# Fitting a nanobody to a bacterial dTTP/UTP pyrophosphatase

The starting design is a nanobody that sits against a helix near the C-terminus of its target, a bacterial dTTP/UTP pyrophosphatase. Nothing here is measured: the structures are computed, and the effect of each substitution is inferred from how favorable the predicted interface looks.

Target sequence: MTPPTPRRRWTPTNWCRRAADPPSTRRPVFSLPVVLASASPRRLDLLRSVGLDPEVRPADVEERRRPGEDPVAMVERLARDKRDAVARPGELVLAADTVVVLNGSVLGKPGNPEVATAMLERLSGRVHHVVTGVAVSGPGGSTSTAVSTELAWRTLSDDEVAAYVATGEPLDKAGGYGIQGGGADFVASVVGSRDNVVGLPVATALELLASVEVADDPWRR

Starting nanobody: QVQLQESGGGLVQAGGSLRLSCAASGSLFNTLVEGWYRQAPGKEREFVATILSSGILNYADSVKGRFTISRDNAKNTVYLQMNSLKPEDTAVYYCAVEGLSRRGPLTAYRYWGQGTQVTVSS

Modelled complex:
């Protein structure tokens, strides 16, 4: 166990910015209602930070890995399933599914402190990936993709792991950590979309929504 | 400000191929989402394929595996290679360039070409 020297501390303020002025003076980027097919408060906050205020309509779909399924294919499929479960005509729907992948193994939500401890110990001092499937639908069609971000963690002490697990924060999060909370201190480096580590690669999500929003006006600016 | 010129449409037999081109004038090409949409008679315009700002290639399910979108940065041109064409692919194909501004309020804008007809005969 080695006390690490953090190269740079990640904080939640580096991932989001505050919403601007009251909505009455805003022009929405999308002309149709935007629906977020996710109960994740982190995804909602990320979308709000860029000026969207979607309706939250969580999907109740089975989130089970199929035997032998590639994790990237899995998250994209689950995102599509969530999108399809809530989609209605005349709306833009955004769904996502996120997993932590270490050495080809998916690390889900631990559910209890003992599993959380084991997950954090496995991630300690190693490189893993956060992979998010993103699926959208709208009048212009439907599409999906997956986005991967690489994270390197410093080595964690037993005391650090125990203290973090004791907060309860790990129990409902993939890989047993939250990047906007105590998990930020574990990170040594990030390659790729930082929003993805929070729970949604926002730039990709917005661009996919724009691709499927357009109905039938080829002259619209 | 931005002008888009489509070319490459025409009449082709089912199973055949066409390559559409979209040449852009202006400085927006490298920082935007670029793509192809289509509109058949009596139908709504639909998404075909886009290149996201990150470089991710994105396709409608109906064309996946048959169409390939690509970009030549030196020529400021986006291509749509259409293989294994079906009569259902008959439409006017439009090139589009899209941007999202995040300075201040989030806003979107899109520029369209005038379209090029693709007709696939059986």
């Amino acid at each position: 166990m080695t006390p690490p020297t953090p190269r740079r501390r990640w904080t939640p303020t580096n991932w989001c910015r505050r919403a601007a002025d009251p909505p009455s003076t805003r022009r929405p980027v999308f002309s149709l209602p935007v629906v977020l097919a996710s109960a994740s408060p982190r995804r909602l906050d990320l979308l709000r930070s860029v000026g969207l205020d979607p309706e939250v309509r969580p999907a109740d779909v089975e989130e089970r890995r199929r035997p032998g399924e590639d994790p990237v294919a899995m998250v994209e499929r689950l995102a599509r399933d969530k999108r399809d479960a809530v989609a209605r005509p005349g709306e833009l729907v955004l769904a996502a599914d996120t997993v932590v992948v270490l050495n080809g193994s998916v690390l889900g939500k631990p559910g209890n402190p003992e599993v959380a401890t084991a997950m954090l110990e496995r991630l300690s001092g190693r490189v893993h990936h956060v992979v998010t499937g993103v699926a959208v639908s709208g009048p212009g069609g439907s599409t999906s993709t997956a986005v991967s971000t690489e994270l390197a963690w410093r080595t964690l002490s037993d005391d650090e792991v125990a203290a973090y697990v004791a907060t309860g924060e790990p129990l409902d999060k993939a890989g047993g950590y939250g990047i906007q909370g105590g998990g930020a201190d574990f990170v040594a480096s990030v390659v790729g979309s930082r929003d993805n580590v929070v729970g949604l690669p926002v730039a990709t999500a917005l661009e996919l929504l724009a691709s499927v929003e357009v109905a039938d006006d080829p002259w619209r600016r | 400000q931005v002008q888009l010129q489509e070319s490459g449409g025409g009449l082709v037999q089912a199973g055949g191929s066409l390559r559409l081109s979209c040449a852009a004038s202006g400085s927006l090409f490298n920082t935007l989402v670029e793509g192809w949409y289509r509109q058949a008679p009596g139908k709504e315009r639909e998404f075909v394929a886009t290149i996201l700002s990150s470089g991710i290639l994105n396709y409608a399910d109906s064309v996946k595996g048959r169409f390939t979108i690509s970009r030549d940065n030196a020529k400021n041109t986006v291509y749509l290679q259409m293989n294994s064409l079906k009569p259902e692919d008959t439409a006017v194909y439009y090139c589009a360039v899209e941007g999202l501004s995040r300075r201040g309020p989030l806003t979107a804008y899109r520029y369209w070409g005038q379209g090029t007809q693709v007709t696939v005969s059986s």

Residues are numbered sequentially along each chain. On the target helix, Glu207 meets the binder's Val33, Leu52 and Ser53, while Ser211 forms hydrogen bonds with the binder's Tyr37 and Thr50. The nanobody's Phe47 and Asn58 rest on a target strand at Thr143, and Leu106 in its CDR3 loop reaches a hydrophobic patch around target Val29.

1. What happens with Glu98→Val and Thr107→Ser, both in CDR3? Predicted binding is stronger, and this becomes the running best. Glu98 only grazes target Ala210 and Ser211, whereas valine settles against Ala210, plausibly a better partner for that methyl group. Position 107 stays in light contact around target Val29. The pose also shifts, bringing binder Leu32 onto the helix and taking Asn58 off target Leu208, so neither substitution can claim the gain alone.

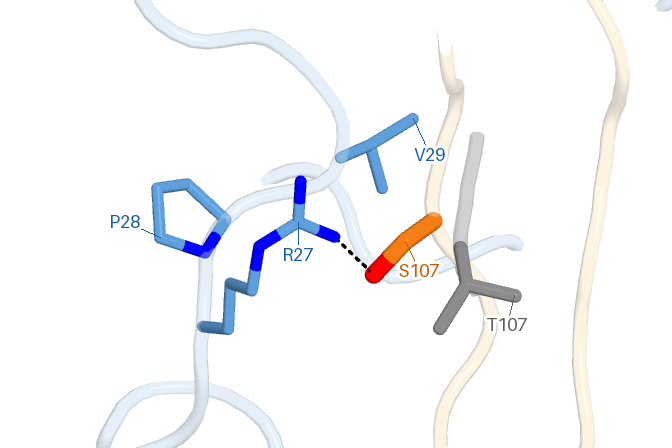
Thr107→Ser beside target Arg27, Pro28 and Val29, with the old side chain gray, the new one orange and target residues blue. Only one of the repeated predictions is pictured each time, with dashes for its possible hydrogen bonds; only those that persist from model to model count as bonds in the text.

2. How does Leu52→Val fare alongside Val98→Ile? The pair ranks far worse. In the running best, Leu52 of CDR2 lies against target Glu207 and Leu208, and Val98 against target Ala210. The variant cannot be placed reliably, so its contacts are unknown, and either substitution could be responsible.

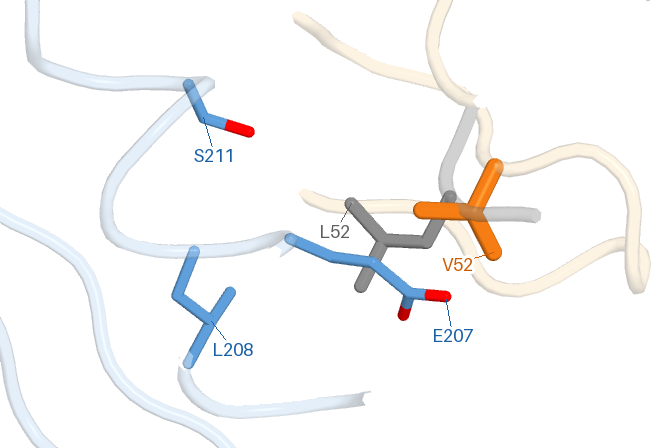
Leu52→Val, overlaid on the earlier pose, with target Glu207, Leu208 and Ser211.

3. What about Leu52→Tyr with Tyr109→Pro and Tyr111→Glu? This is a far poorer predicted binder, with no dependable pose. The two CDR3 tyrosines only brush target Arg27 and Arg220, respectively. A bulky ring at 52 may crowd the helix, though proline could also distort CDR3.

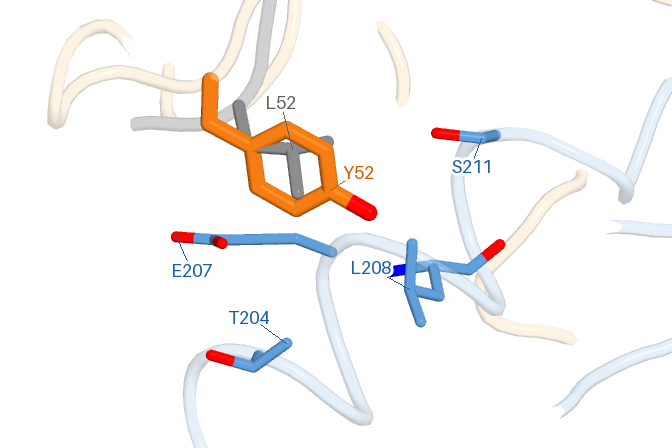
Leu52→Tyr, overlaid on the earlier pose, with target Thr204, Glu207, Leu208 and Ser211.

4. Where do Leu52→Ser, Arg102→Gly and Ser107→Glu lead? Predicted binding is much weaker, and the placement becomes uncertain. Arg102 has no lasting target contact and Ser107 only faint ones, which points tentatively to position 52, where serine removes most of the nonpolar surface facing target Leu208.

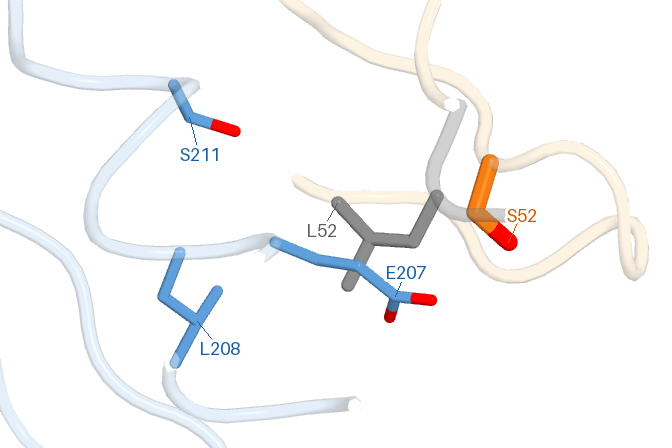
Leu52→Ser, overlaid on the earlier pose, with target Glu207, Leu208 and Ser211.

5. What comes of Ser54→Thr, Arg110→Ile and Tyr111→Phe? They are expected to hurt badly, and no trustworthy pose emerges. Ser54 and Tyr111 are marginal contacts at this stage, but Arg110 in CDR3 donates hydrogen bonds to the target backbone at Ala210 and Glu213. An isoleucine side chain cannot do that, making it the likeliest cause.

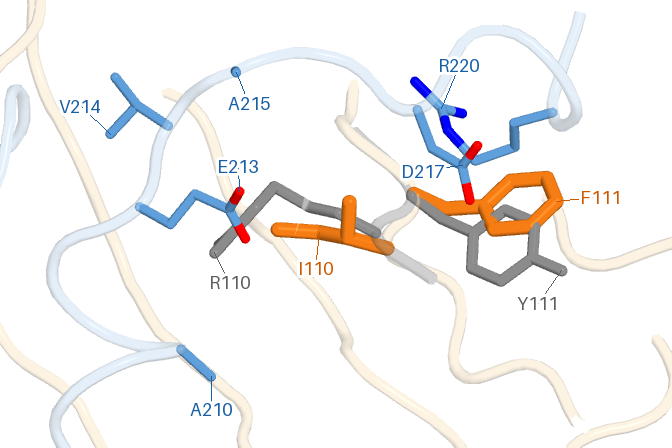
Arg110→Ile and Tyr111→Phe, overlaid on the earlier pose, with target Ala210, Glu213, Val214, Ala215, Asp217 and Arg220.

6. What does Leu52→Val do by itself? It ranks far worse, again without a reliable pose. This substitution is therefore enough to produce a loss like that in round 2. Valine is hydrophobic too, but it is shorter and branches closer to the backbone, so it probably cannot reach across target Glu207 and Leu208 as leucine does.

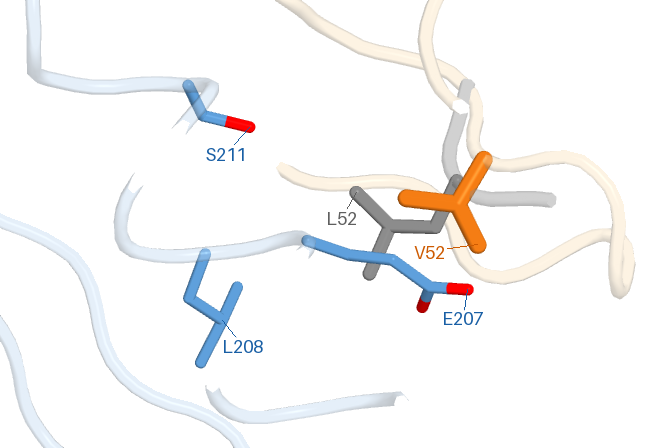
Leu52→Val alone, overlaid on the earlier pose, with target Glu207, Leu208 and Ser211.

7. And Ser53→Gly, next door in CDR2? It is expected to enhance affinity and joins the running best. Serine hydrogen-bonds to target Glu207 through both backbone and side chain, while glycine only skims that residue here. The contacts do not explain the gain, although glycine may let the loop turn with less strain.

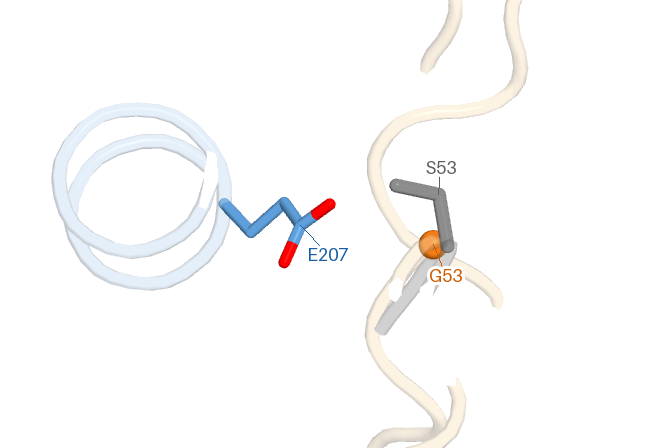
Ser53→Gly beside target Glu207.

8. How do Thr50→Tyr and Tyr109→Trp compare with the running best? Predicted binding is far weaker, with no credible placement. Thr50 in CDR2 hydrogen-bonds to target Ser211, while Tyr109 now just brushes target Asp217. Tyrosine at 50 retains a hydroxyl but carries it much farther out, on a ring that may not fit.

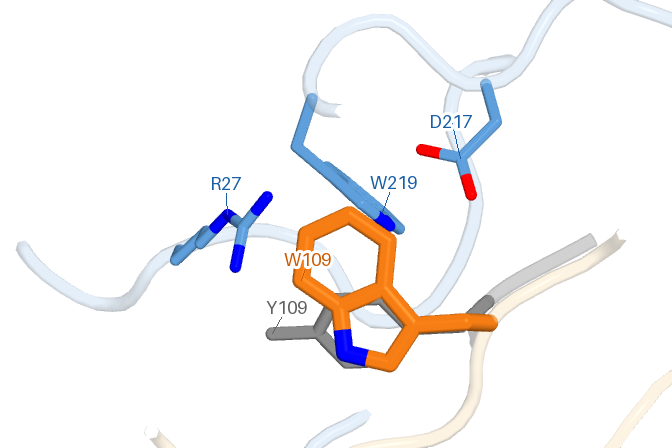
Tyr109→Trp, overlaid on the earlier pose, with target Arg27, Asp217 and Trp219.

9. What follows from Ala108→Val with Tyr109→Asn? The design ranks about the same and is not kept. Valine preserves alanine's contact with target Val29 and Phe30, though the backbone hydrogen bond to Val29 goes. Asn109 finds no steady partner, and binder Arg45 gains contact with target Val214. These small differences may cancel.

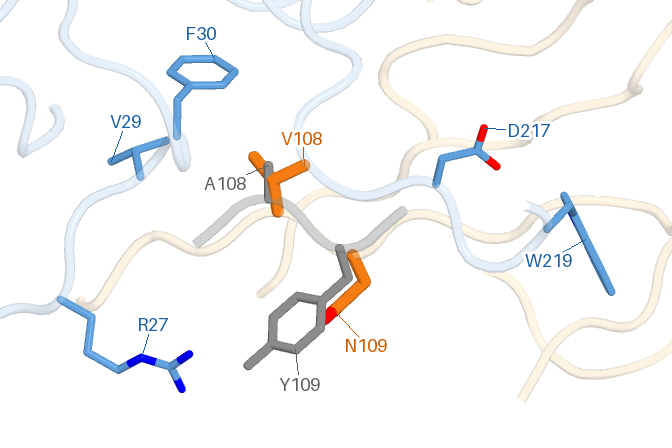
Ala108→Val and Tyr109→Asn with target Arg27, Val29, Phe30, Asp217 and Trp219.

10. What is the effect of Thr31→Val in CDR1? Predicted binding is essentially unchanged, so the running best stands. Neither side chain holds a contact with the target, and the two are similar in shape. Elsewhere, binder Ser107 settles against target Arg27 while Ala108 loses target Phe30.

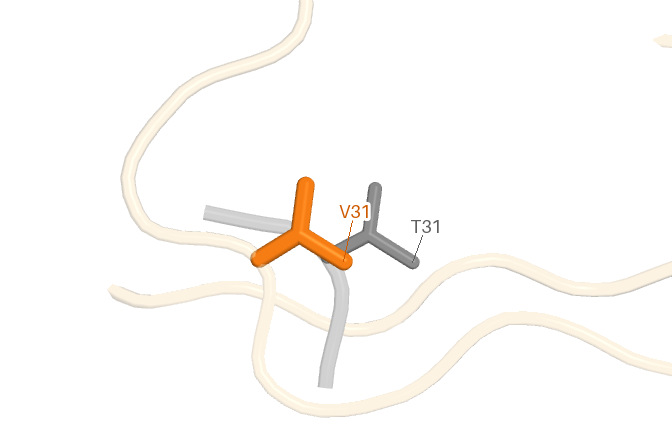
Thr31→Val, with no target residue near enough to draw.

11. How does the design respond to Leu32→Tyr, Tyr109→Met and Arg110→Tyr? It becomes a much poorer predicted binder. Tyr32 keeps leucine's contact with target Glu207 but loses Ala210, and Met109 engages nothing steadily. Tyr110 bonds to target Glu213 and touches Ala215 in place of arginine's bonds to the backbone. Hydrogen bonds from binder Thr50 and Ser54 also disappear, suggesting a looser hold along the helix.

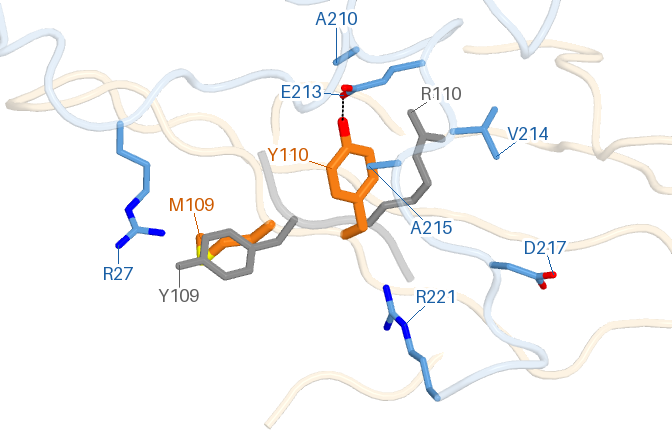
Arg110→Tyr and Tyr109→Met with target Arg27, Ala210, Glu213, Val214, Ala215, Asp217 and Arg221.

12. What does Tyr109→Glu do alone? It ranks level with the running best and is set aside. Only a glancing contact with target Asp217 is lost. Tolerance of such different chemistry suggests that position 109 contributes little, and adds suspicion to its companions in rounds 8 and 11.

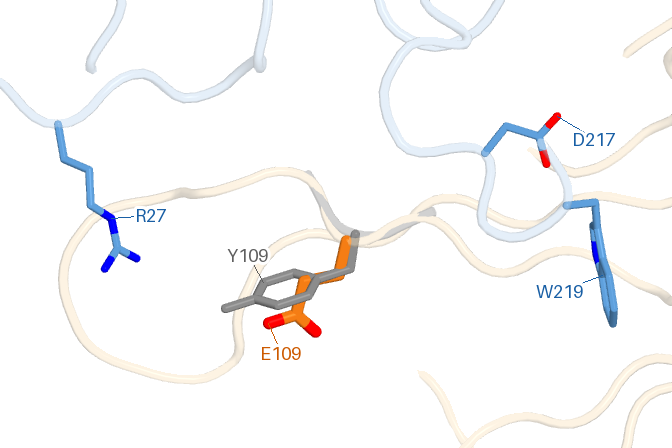
Tyr109→Glu with target Arg27, Asp217 and Trp219.

13. And Arg110→Tyr alone? It is expected to reduce affinity sharply. Tyrosine retains a hydrogen bond to the target backbone at Ala210 but loses the one at Glu213, and binder Val98 comes off Ala210. Arginine probably suits this spot because its positive, forked tip can bridge the carbonyls exposed where a helix ends.

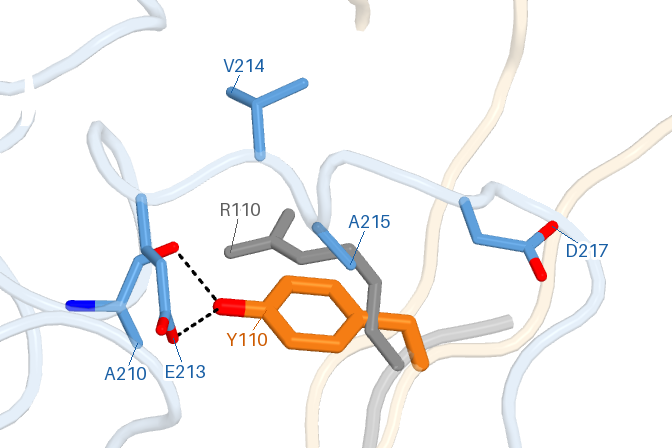
Arg110→Tyr with target Ala210, Glu213, Val214, Ala215 and Asp217.

14. What do Tyr59→Leu and Tyr111→Pro bring? The design ranks worse. Position 59 in CDR2 grazes target Thr143 either way, and position 111 has no stable contact, so the effect looks indirect, perhaps through proline restricting the backbone. The pose shifts: binder Leu32, Val33 and Val98 all leave target Ala210, although Asn58 and Leu106 pick up target Leu208 and Phe30, respectively.

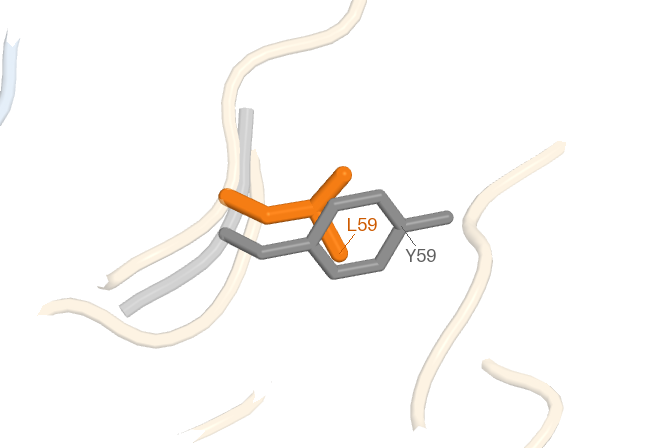
Tyr59→Leu, with no target residue near enough to draw.

15. How about Thr50→Gln with Tyr109→Lys? Predicted binding is much weaker, and the pose is unresolved. As in round 8, a longer side chain replaces the threonine that bonds to target Ser211. Position 50 is the likelier cause, given the tolerance seen at 109, but this pair does not isolate it.

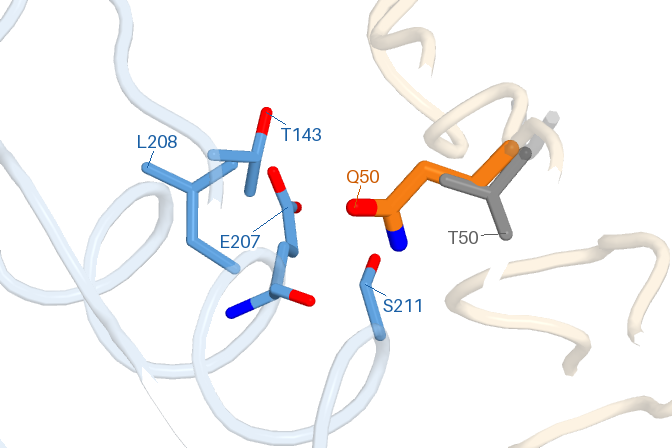
Thr50→Gln, overlaid on the earlier pose, with target Thr143, Glu207, Leu208 and Ser211.

16. What happens with Thr31→Val, Gly99→Arg and Ala108→Leu? The result is a better predicted binder, and all three are carried forward. Positions 31 and 99 lack steady target contacts before and after. Leu108 lies against target Val29 and Phe30 without alanine's backbone hydrogen bond, and the pose shifts, parting binder Val98 from target Ala210. Leucine may cover the hydrophobic patch more fully than alanine or valine, but its contribution is not separated from the others.

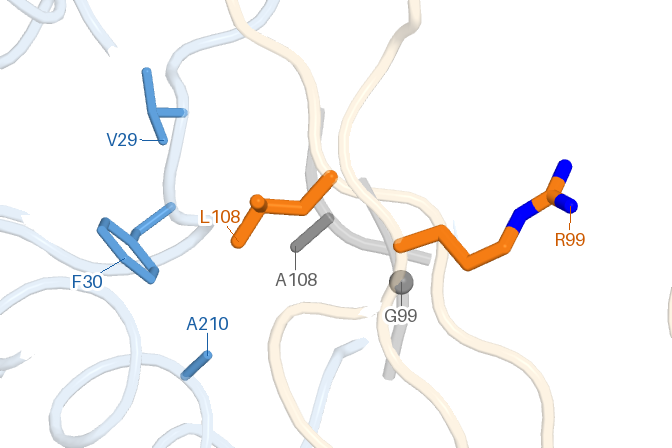
Ala108→Leu and Gly99→Arg with target Val29, Phe30 and Ala210.

17. Where do Ser54→Asp, Arg103→Lys and Leu106→Asp leave the design? They are expected to hurt. Ser54 by now hydrogen-bonds to target Glu207, and aspartate loses that link, plausibly through charge repulsion. Asp106 only skims target Val29 and Val50, nonpolar residues that leucine sits firmly against. Lys103 gives up a faint contact with target Arg18, and the pose moves, separating binder Leu32 from target Leu206.

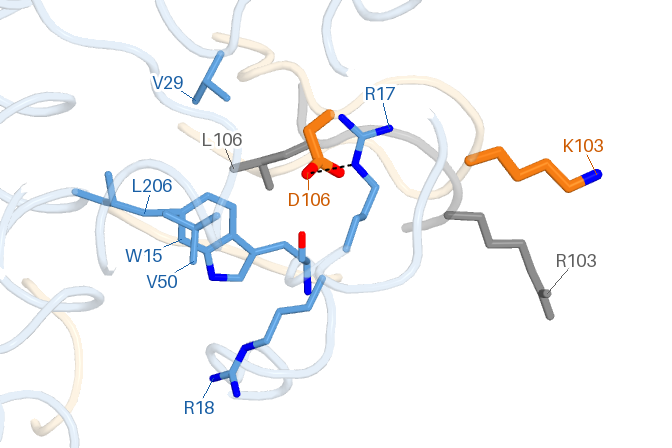
Leu106→Asp and Arg103→Lys with target Trp15, Arg17, Arg18, Val29, Val50 and Leu206.

The best design overall comes from round 16 and carries Thr31→Val, Ser53→Gly, Glu98→Val, Gly99→Arg, Thr107→Ser and Ala108→Leu. It ranks far better than the start, and its interface is predicted with confidence.

Final nanobody: QVQLQESGGGLVQAGGSLRLSCAASGSLFNVLVEGWYRQAPGKEREFVATILGSGILNYADSVKGRFTISRDNAKNTVYLQMNSLKPEDTAVYYCAVVRLSRRGPLSLYRYWGQGTQVTVSS

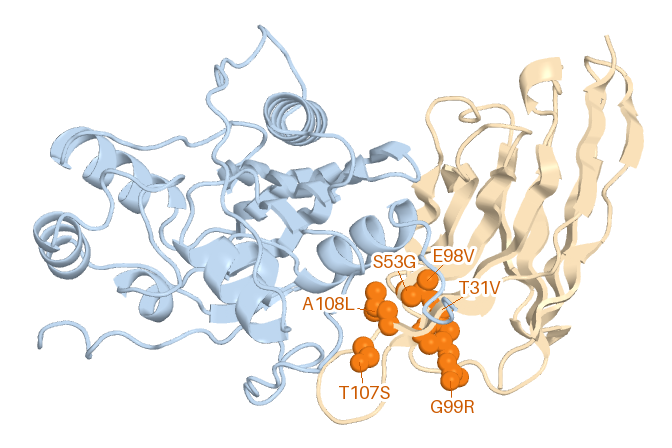
The final complex, with the target pale blue, the binder pale orange and side chains that differ from the start as orange spheres.

For this target, the predictions favor a close fit along the helix from Leu206 to Ser211. The clearest preferences in the binder, each backed by a single substitution, are leucine at 52 against target Glu207 and Leu208, glycine beside it at 53, and arginine at 110 bonding to the backbone at the helix end. Small hydroxyl side chains at 50 and 54 also appear to suit the helix, as do leucines at 106 and 108 on the patch around target Val29, though that evidence comes from combined substitutions. Binder Leu32, Val33, Tyr37, Phe47 and Asn58 supply much of the remaining modelled interface, while positions 31 and 109 allow some variation.

The predictions argue against shortening Leu52 or trading away Arg110's hydrogen bonds. More tentatively, they disfavor bulk at 32, 50 or 52, proline late in CDR3, and acidic side chains facing target Glu207 or the hydrophobic patch.